Designing a minibinder for a Roadblock/LC7/MglB family protein

The target is a putative regulator of Ras-like GTPase activity from Rhodanobacteraceae, possibly one domain of the full protein: MSKVRPAKLSRELARKVLEGYGEVAGVQCAVLFSSDGFEIASHAADAAASARLAAIGSSLAALGTALAGEAGLGDFERTTIESNGGAVTIMRVGSSRSMSLAVVAGKDAVLGQLLWATQRCCQALAKLLDP

The starting design is a minibinder of 94 residues: SESYLEELKAVLREYIEENGGELVADSESDARPLIDFIRSEGLEDKFKEVFGDFEEDELDEEDRELLRTAAIAMFAVGLVSYEEFISFMERLDQ

In silico complex, binder last:
């Protein structure tokens, strides 16, 4: 049978996904990044801020992976930092090649709804990366 | 309905045969020829109905890959919204 080739996750397609996600979830910023800390795509008003978040987020994801492994819990899935001004969630995308999505939400966000919307977005992105 | 699902699958397989054995939806420009072919077969308006009607356990993995690529193509050209796209992708993973 001839091959069906699934879509590769292009920067164009990733950007469209994050724009749609950003509108639905009502977040200040969403950044998809590689384990090396490089931004792949973002929904953000400030490109320099999104690039810094990608770099910081990759370090935090690496620490989360090390901590989960040390505790015998397997692979890192997500981490959430709650503060007075809102929350930042970093969630793993896919199983290989370690991409993650960092999301910044203000204090009005309902965390459970944020996490649910973010997980849906990550699952779709994972299918685009690793069909 | 079942007839639109089988029709869409047949059209997608026909597209693959006519296009060198591949079905590609990596960007809007890559997706446009596929969408134009679906439209020429009269199925563009039926796409959302197909995704609302199918039974998940009636599809093998090859069928799922065909429909997944079609859903990606529709999203890439802007014919389905983000929420519709996410819902279609979730249905196809079950």
């Amino acid at each position: 049978m001839s091959k069906v080739r699934p879509a590769k996750l292009s920067r164009e397609l990733a950007r469209k996904v994050l724009e749609g996600y950003g509108e639905v979830a009502g977040v200040q910023c969403a950044v998809l990044f590689s384990s090396d800390g490089f931004e792949i795509a973002s929904h953000a008003a400030d490109a320099a801020a999104s690039a810094r978040l990608a770099a910081i987020g990759s370090s935090l994801a690496a620490l989360g992976t090390a901590l989960a492994g040390e505790a015998g819990l397997g692979d890192f899935e997500r981490t959430t930092i709650e503060s007075n001004g809102g929350a930042v969630t970093i969630m793993r995308v896919g199983s290989s090649r370690s991409m993650s999505l960092a999301v910044v939400a203000g204090k009005d966000a309902v965390l459970g709804q944020l996490l649910w919307a973010t997980q849906r977005c990550c699952q779709a992105l994972a299918k685009l990366l690793d069909p | 309905s079942e007839s639109y699902l089988e029709e869409l699958k047949a059209v997608l397989r026909e597209y693959i045969e006519e296009n060198g054995g591949e079905l590609v939806a990596d960007s809007e420009s890559d997706a446009r020829p596929l969408i134009d072919f679906i439209r020429s077969e009269g199925l563009e308006d039926k796409f959302k109905e197909v995704f609302g009607d199918f039974e998940e356990d009636e599809l093998d993995e090859e069928d799922r890959e065909l429909l997944r690529t079609a859903a990606i193509a529709m999203f890439a050209v802007g014919l389905v919204s983000y929420e519709e796209f996410i819902s279609f992708m979730e249905r196809l993973d079950q």

The site combines the target's N-terminal loop, S2 to S10, with helical stretches from E12 to V24 and R120 to L128. Binder helices 4 and 5 cover the helical surface, while a binder loop and the start of helix 4 meet the target's loop. All structures and outcomes here are computed, and none is confirmed by experiment. Each candidate adds binder mutations to the working design, the best so far, and is compared with it.

What does E28R/Y82M do? It ranks far worse, and the binder can no longer be placed reliably. E28, in helix 2, lay near the like-charged target E12, while Y82, in helix 5, covered target V17, G20, Y21 and V24. Losing that broad ring may outweigh any relief of repulsion, but the two mutations cannot be separated.

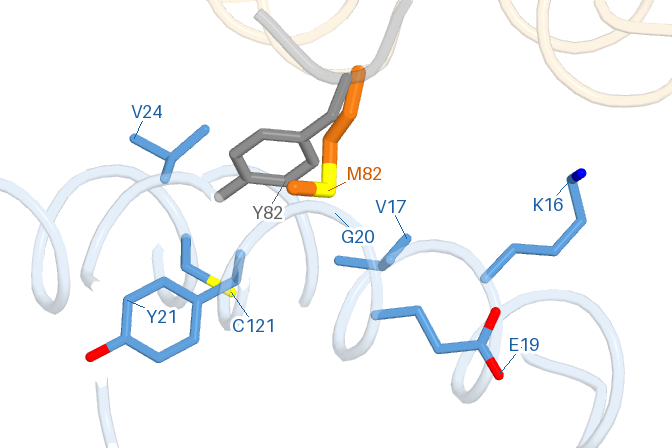
Y82M near target V17, G20, Y21 and V24, overlaid on the earlier pose, with the old side chain gray, the new one orange and target residues blue. Here and below, any dashes link polar atoms that lie close in one sampled model; only those that persist from model to model count as bonds in the text.

How does D26E fare? Predicted affinity is about the same, and the mutation is not kept. Like aspartate, the longer glutamate at this loop position rests against target K8 and hydrogen bonds through its backbone to S10. Binder I16 also meets target V4, to no evident benefit.

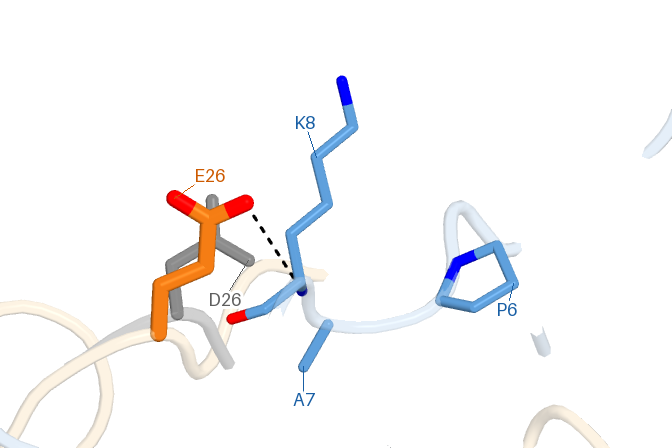
D26E beside target P6, A7 and K8.

What about G21T, in the same loop? It ranks level with the working design. Threonine only grazes target K3, as glycine did, and new contacts from binder E22 to target K3 and binder R68 to target K127 make little difference.

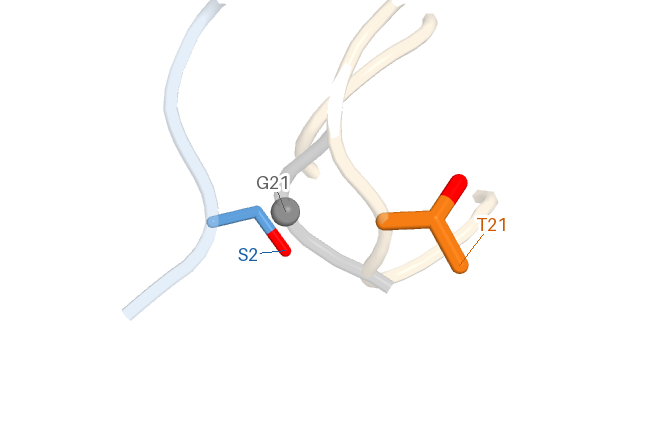
G21T near target S2, with the old binder overlaid on the new pose.

What comes of S29E/A76M? It is a better predicted binder and becomes the working design. Position 29, in helix 2, has no lasting target contact either way. In helix 4, A76 only brushed target L13 and K16, whereas methionine lies against both and E12. Binder E65, R68 and M89 also show added contacts. The flexible, nonpolar methionine plausibly fills a gap, though neither mutation is tested alone.

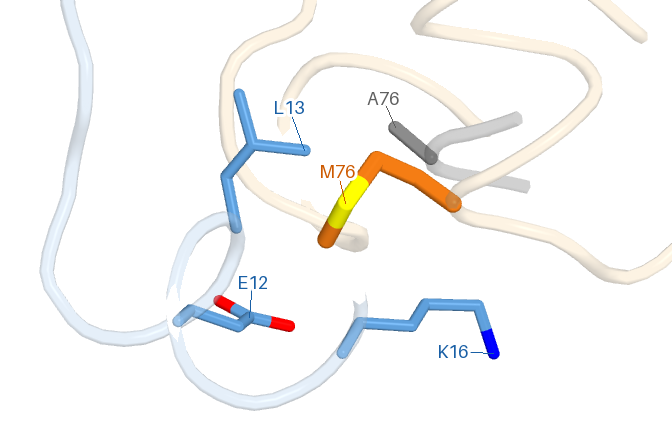
A76M with target E12, L13 and K16.

How does R68D affect helix 4? It is predicted to diminish binding and is dropped. Arginine lay against target K127 despite their shared positive charge, but aspartate forms no salt bridge or other stable contact. An acid left without a partner may itself be the cost.

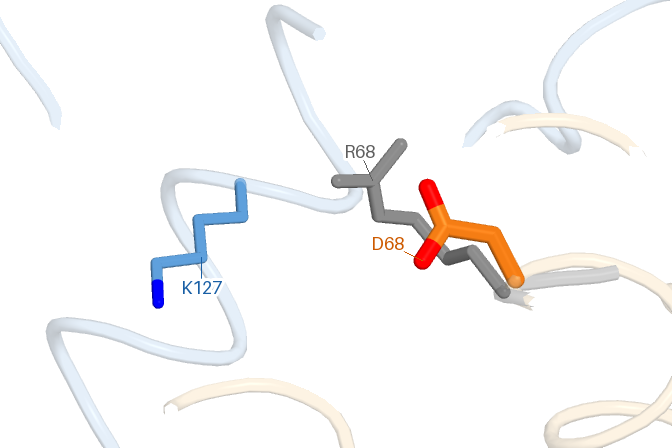
R68D near target K127.

What happens with I72V/M76L? Predicted binding is essentially unchanged. Both shorter side chains in helix 4 still touch target L13, although position 72 gives up L128 and position 76 gives up E12 and K16. Binder M89 gains target A124. Nonpolar cover of L13 may be what matters most here, and the working design keeps I72 and M76.

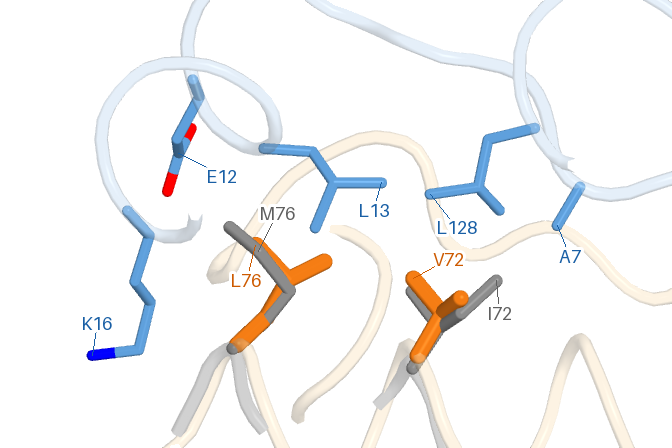
I72V/M76L among target A7, E12, L13, K16 and L128.

And I72W? This candidate is a much poorer predicted binder. Tryptophan touches target A7 and L128 but lacks isoleucine's contact with L13, and binder F75 loses L13 too. The large ring probably props apart surfaces that a smaller aliphatic residue lets meet.

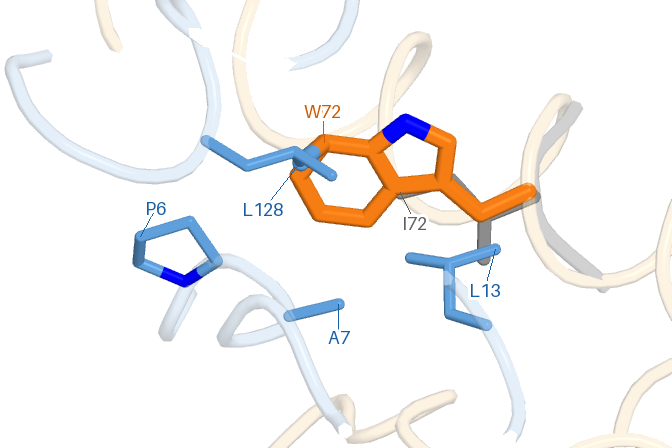
I72W among target P6, A7, L13 and L128.

What is the effect of M76Y/Y82F? Predicted affinity is far lower. Y76 hydrogen bonds to target S10 and the L13 backbone and still touches E12 and L13, but loses K16. F82 keeps the same partners as tyrosine, while binder R68 and M89 no longer rest on target K127. A rigid ring at 76 may shift the fit, or the hydroxyl at 82 may matter; the pair leaves this open.

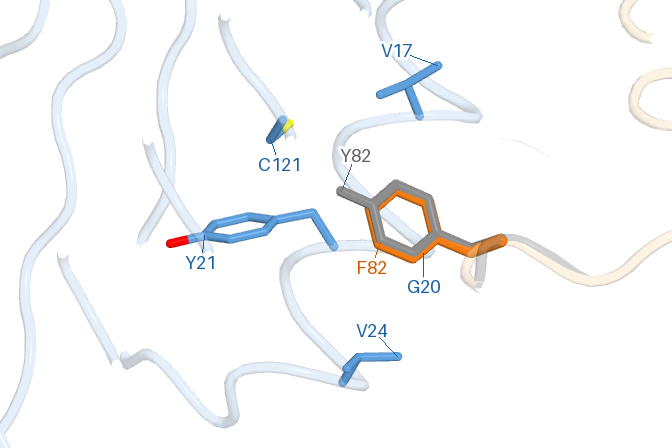
Y82F with target V17, G20, Y21, V24 and C121.

How does G78L/E83Y compare? It ranks far worse, and the binder docks differently. G78, in the loop between helices 4 and 5, skimmed target K16, and E83 lay against V24. Their replacements meet target E23 and Q113 instead. The turn may need glycine's flexibility, although the tyrosine could equally be responsible.

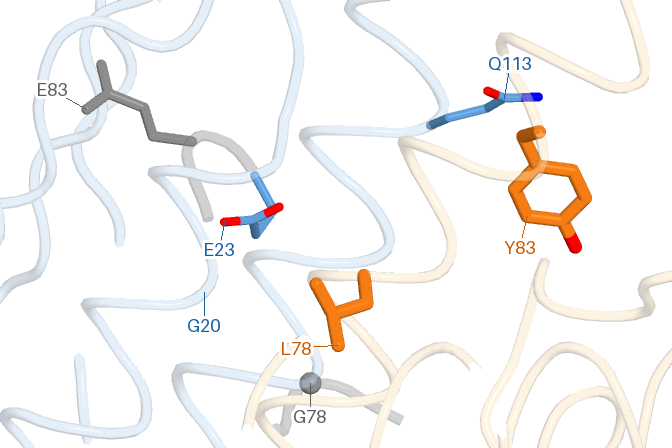
G78L/E83Y near target G20, E23 and Q113, with the old binder overlaid on the new pose.

What does G21L change? It is computed to be neutral and is not adopted. Leucine reaches target S2, which glycine hardly touched, and binder E22 settles against target R5. Contact with the probably mobile tip of the target seems to count for little.

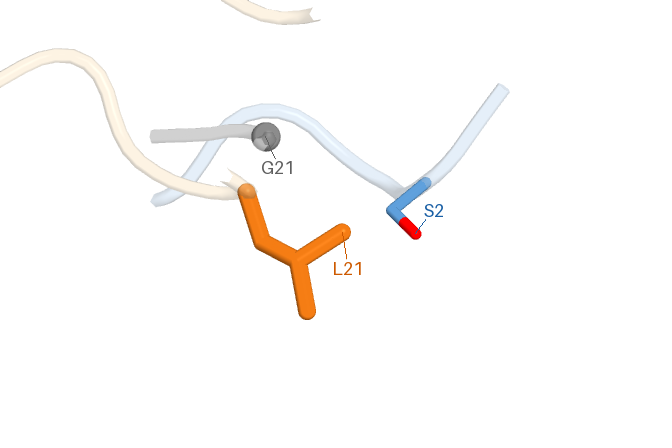
G21L beside target S2.

Where does F75W/E83R stand? It is computed to be strongly unfavorable, with no dependable binding arrangement. F75, in helix 4, sat against target L13, K16 and V17, and E83 against V24. Tryptophan may be too large for that space, and arginine brings positive charge toward target R120, but neither explanation is isolated.

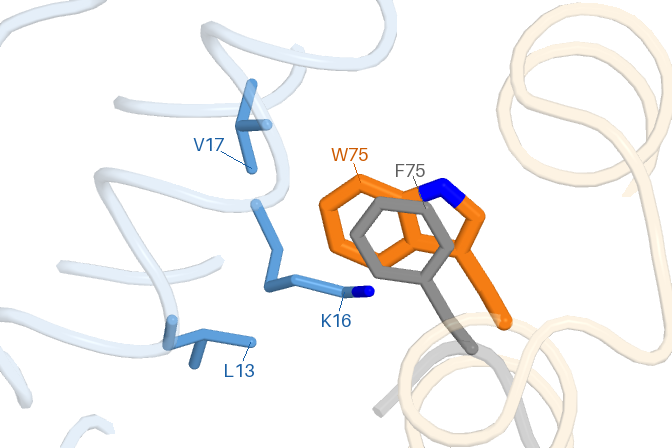
F75W with target L13, K16 and V17.

What follows from D26T/E65M? The candidate ranks about the same and is set aside. Threonine preserves the hydrogen bond to target S10, as expected for a bond made by the backbone. In helix 4, methionine keeps glutamate's contact with target P6 but loses V4. Neither original charge appears essential.

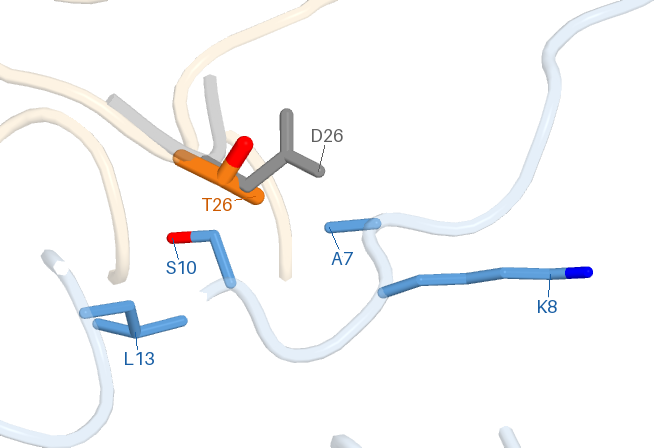
D26T near target A7, K8, S10 and L13.

How does M89L perform in helix 5? Predicted affinity holds steady, so M89 stays. Leucine retains target L128 and trades K127 for A124. Binder R68 moves from target K127 to P131, and binder F85 gains target L128. This largely nonpolar patch seems to accept either side chain.

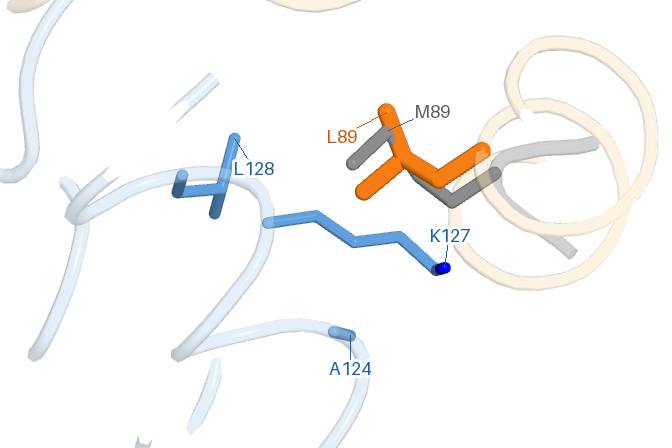
M89L with target A124, K127 and L128.

What does R68V do? It is neither a better nor a poorer predicted binder, and R68 stays. Valine leaves target K127 and only brushes P6 and L128. Binder D93 loses its salt bridge to K127, while binder F85 and M89 gain contacts that may compensate. Arginine thus looks dispensable, suggesting that the earlier penalty came from aspartate itself.

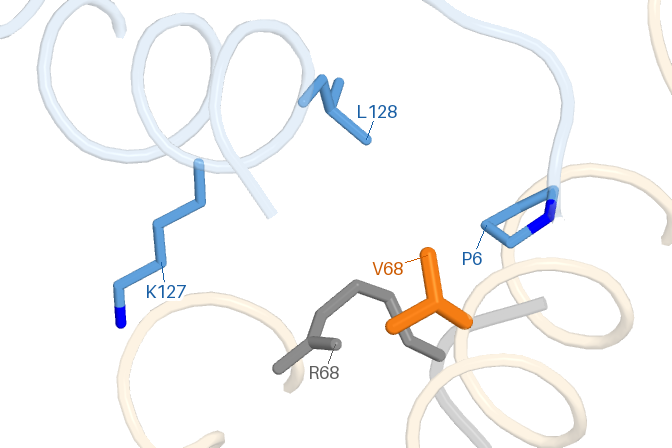
R68V near target P6, K127 and L128.

How about E28Y/Y82K? Predicted affinity is much lower, and the binder's position becomes uncertain. E28 had a backbone hydrogen bond to target E12 despite their like charges. Lysine at 82 would put a charge where the ring covered target V17, G20, Y21 and V24, a likely cost, though the tyrosine at 28 may contribute.

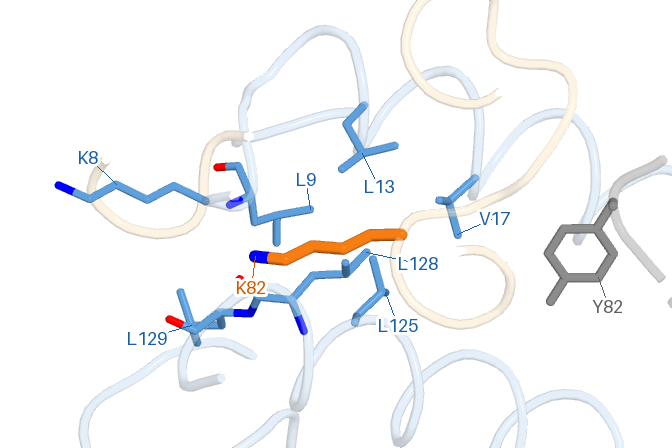
Y82K overlaid on the earlier pose, with target residues including L13, V17, L125 and L128.

What does D26E do with S29E/A76M present? It is predicted to boost binding and is carried forward. Aspartate offered only the backbone bond to target S10. Glutamate keeps this, forms a salt bridge with R5, hydrogen bonds to the K8 backbone and lies against K8 and L13. Binder I72 loses target L128, and binder D93 its salt bridge to K127. Since D26E was neutral earlier, its extra reach seems to help only in the fit that accompanies S29E/A76M.

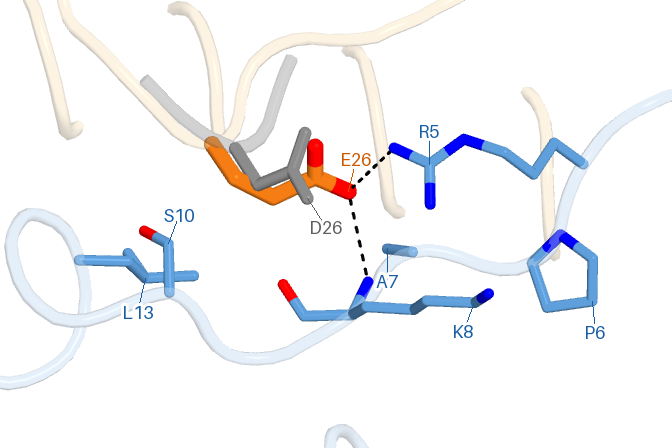
D26E with target R5, P6, A7, K8, S10 and L13.

The best design overall carries D26E/S29E/A76M and ranks far better than the start, with a confidently predicted interface: SESYLEELKAVLREYIEENGGELVAESEEDARPLIDFIRSEGLEDKFKEVFGDFEEDELDEEDRELLRTAAIAMFMVGLVSYEEFISFMERLDQ

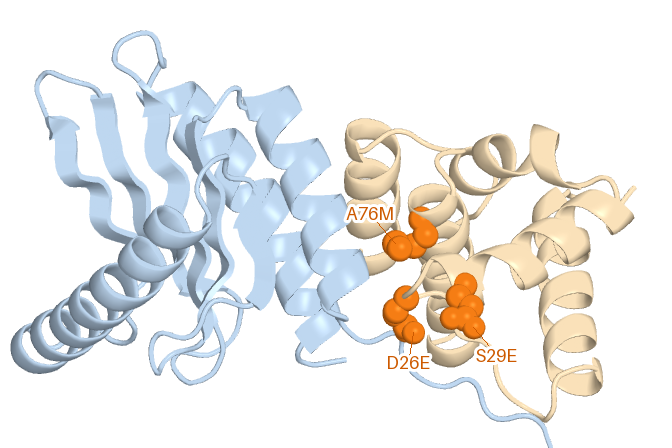
The final complex, with the target pale blue, the binder pale orange and side chains that differ from the start as orange spheres.

What does this target want from a binder? The predictions favor nonpolar cover of its L13 to V24 helix: isoleucine or valine at binder position 72, phenylalanine at 75, methionine or leucine at 76 and tyrosine at 82. Methionine or leucine at 89 suits target L128. Around this core they favor acidic residues facing the target's arginines, with binder E26 reaching R5 and binder E83 and E90 pairing with R120. Positions 21 and 65 look more tolerant.

The predictions argue against tryptophan at 72 and aspartate at 68. They also counsel caution with larger rings at 75 or 76 and with replacing G78, Y82 or E83, although those mutations were only tried in pairs.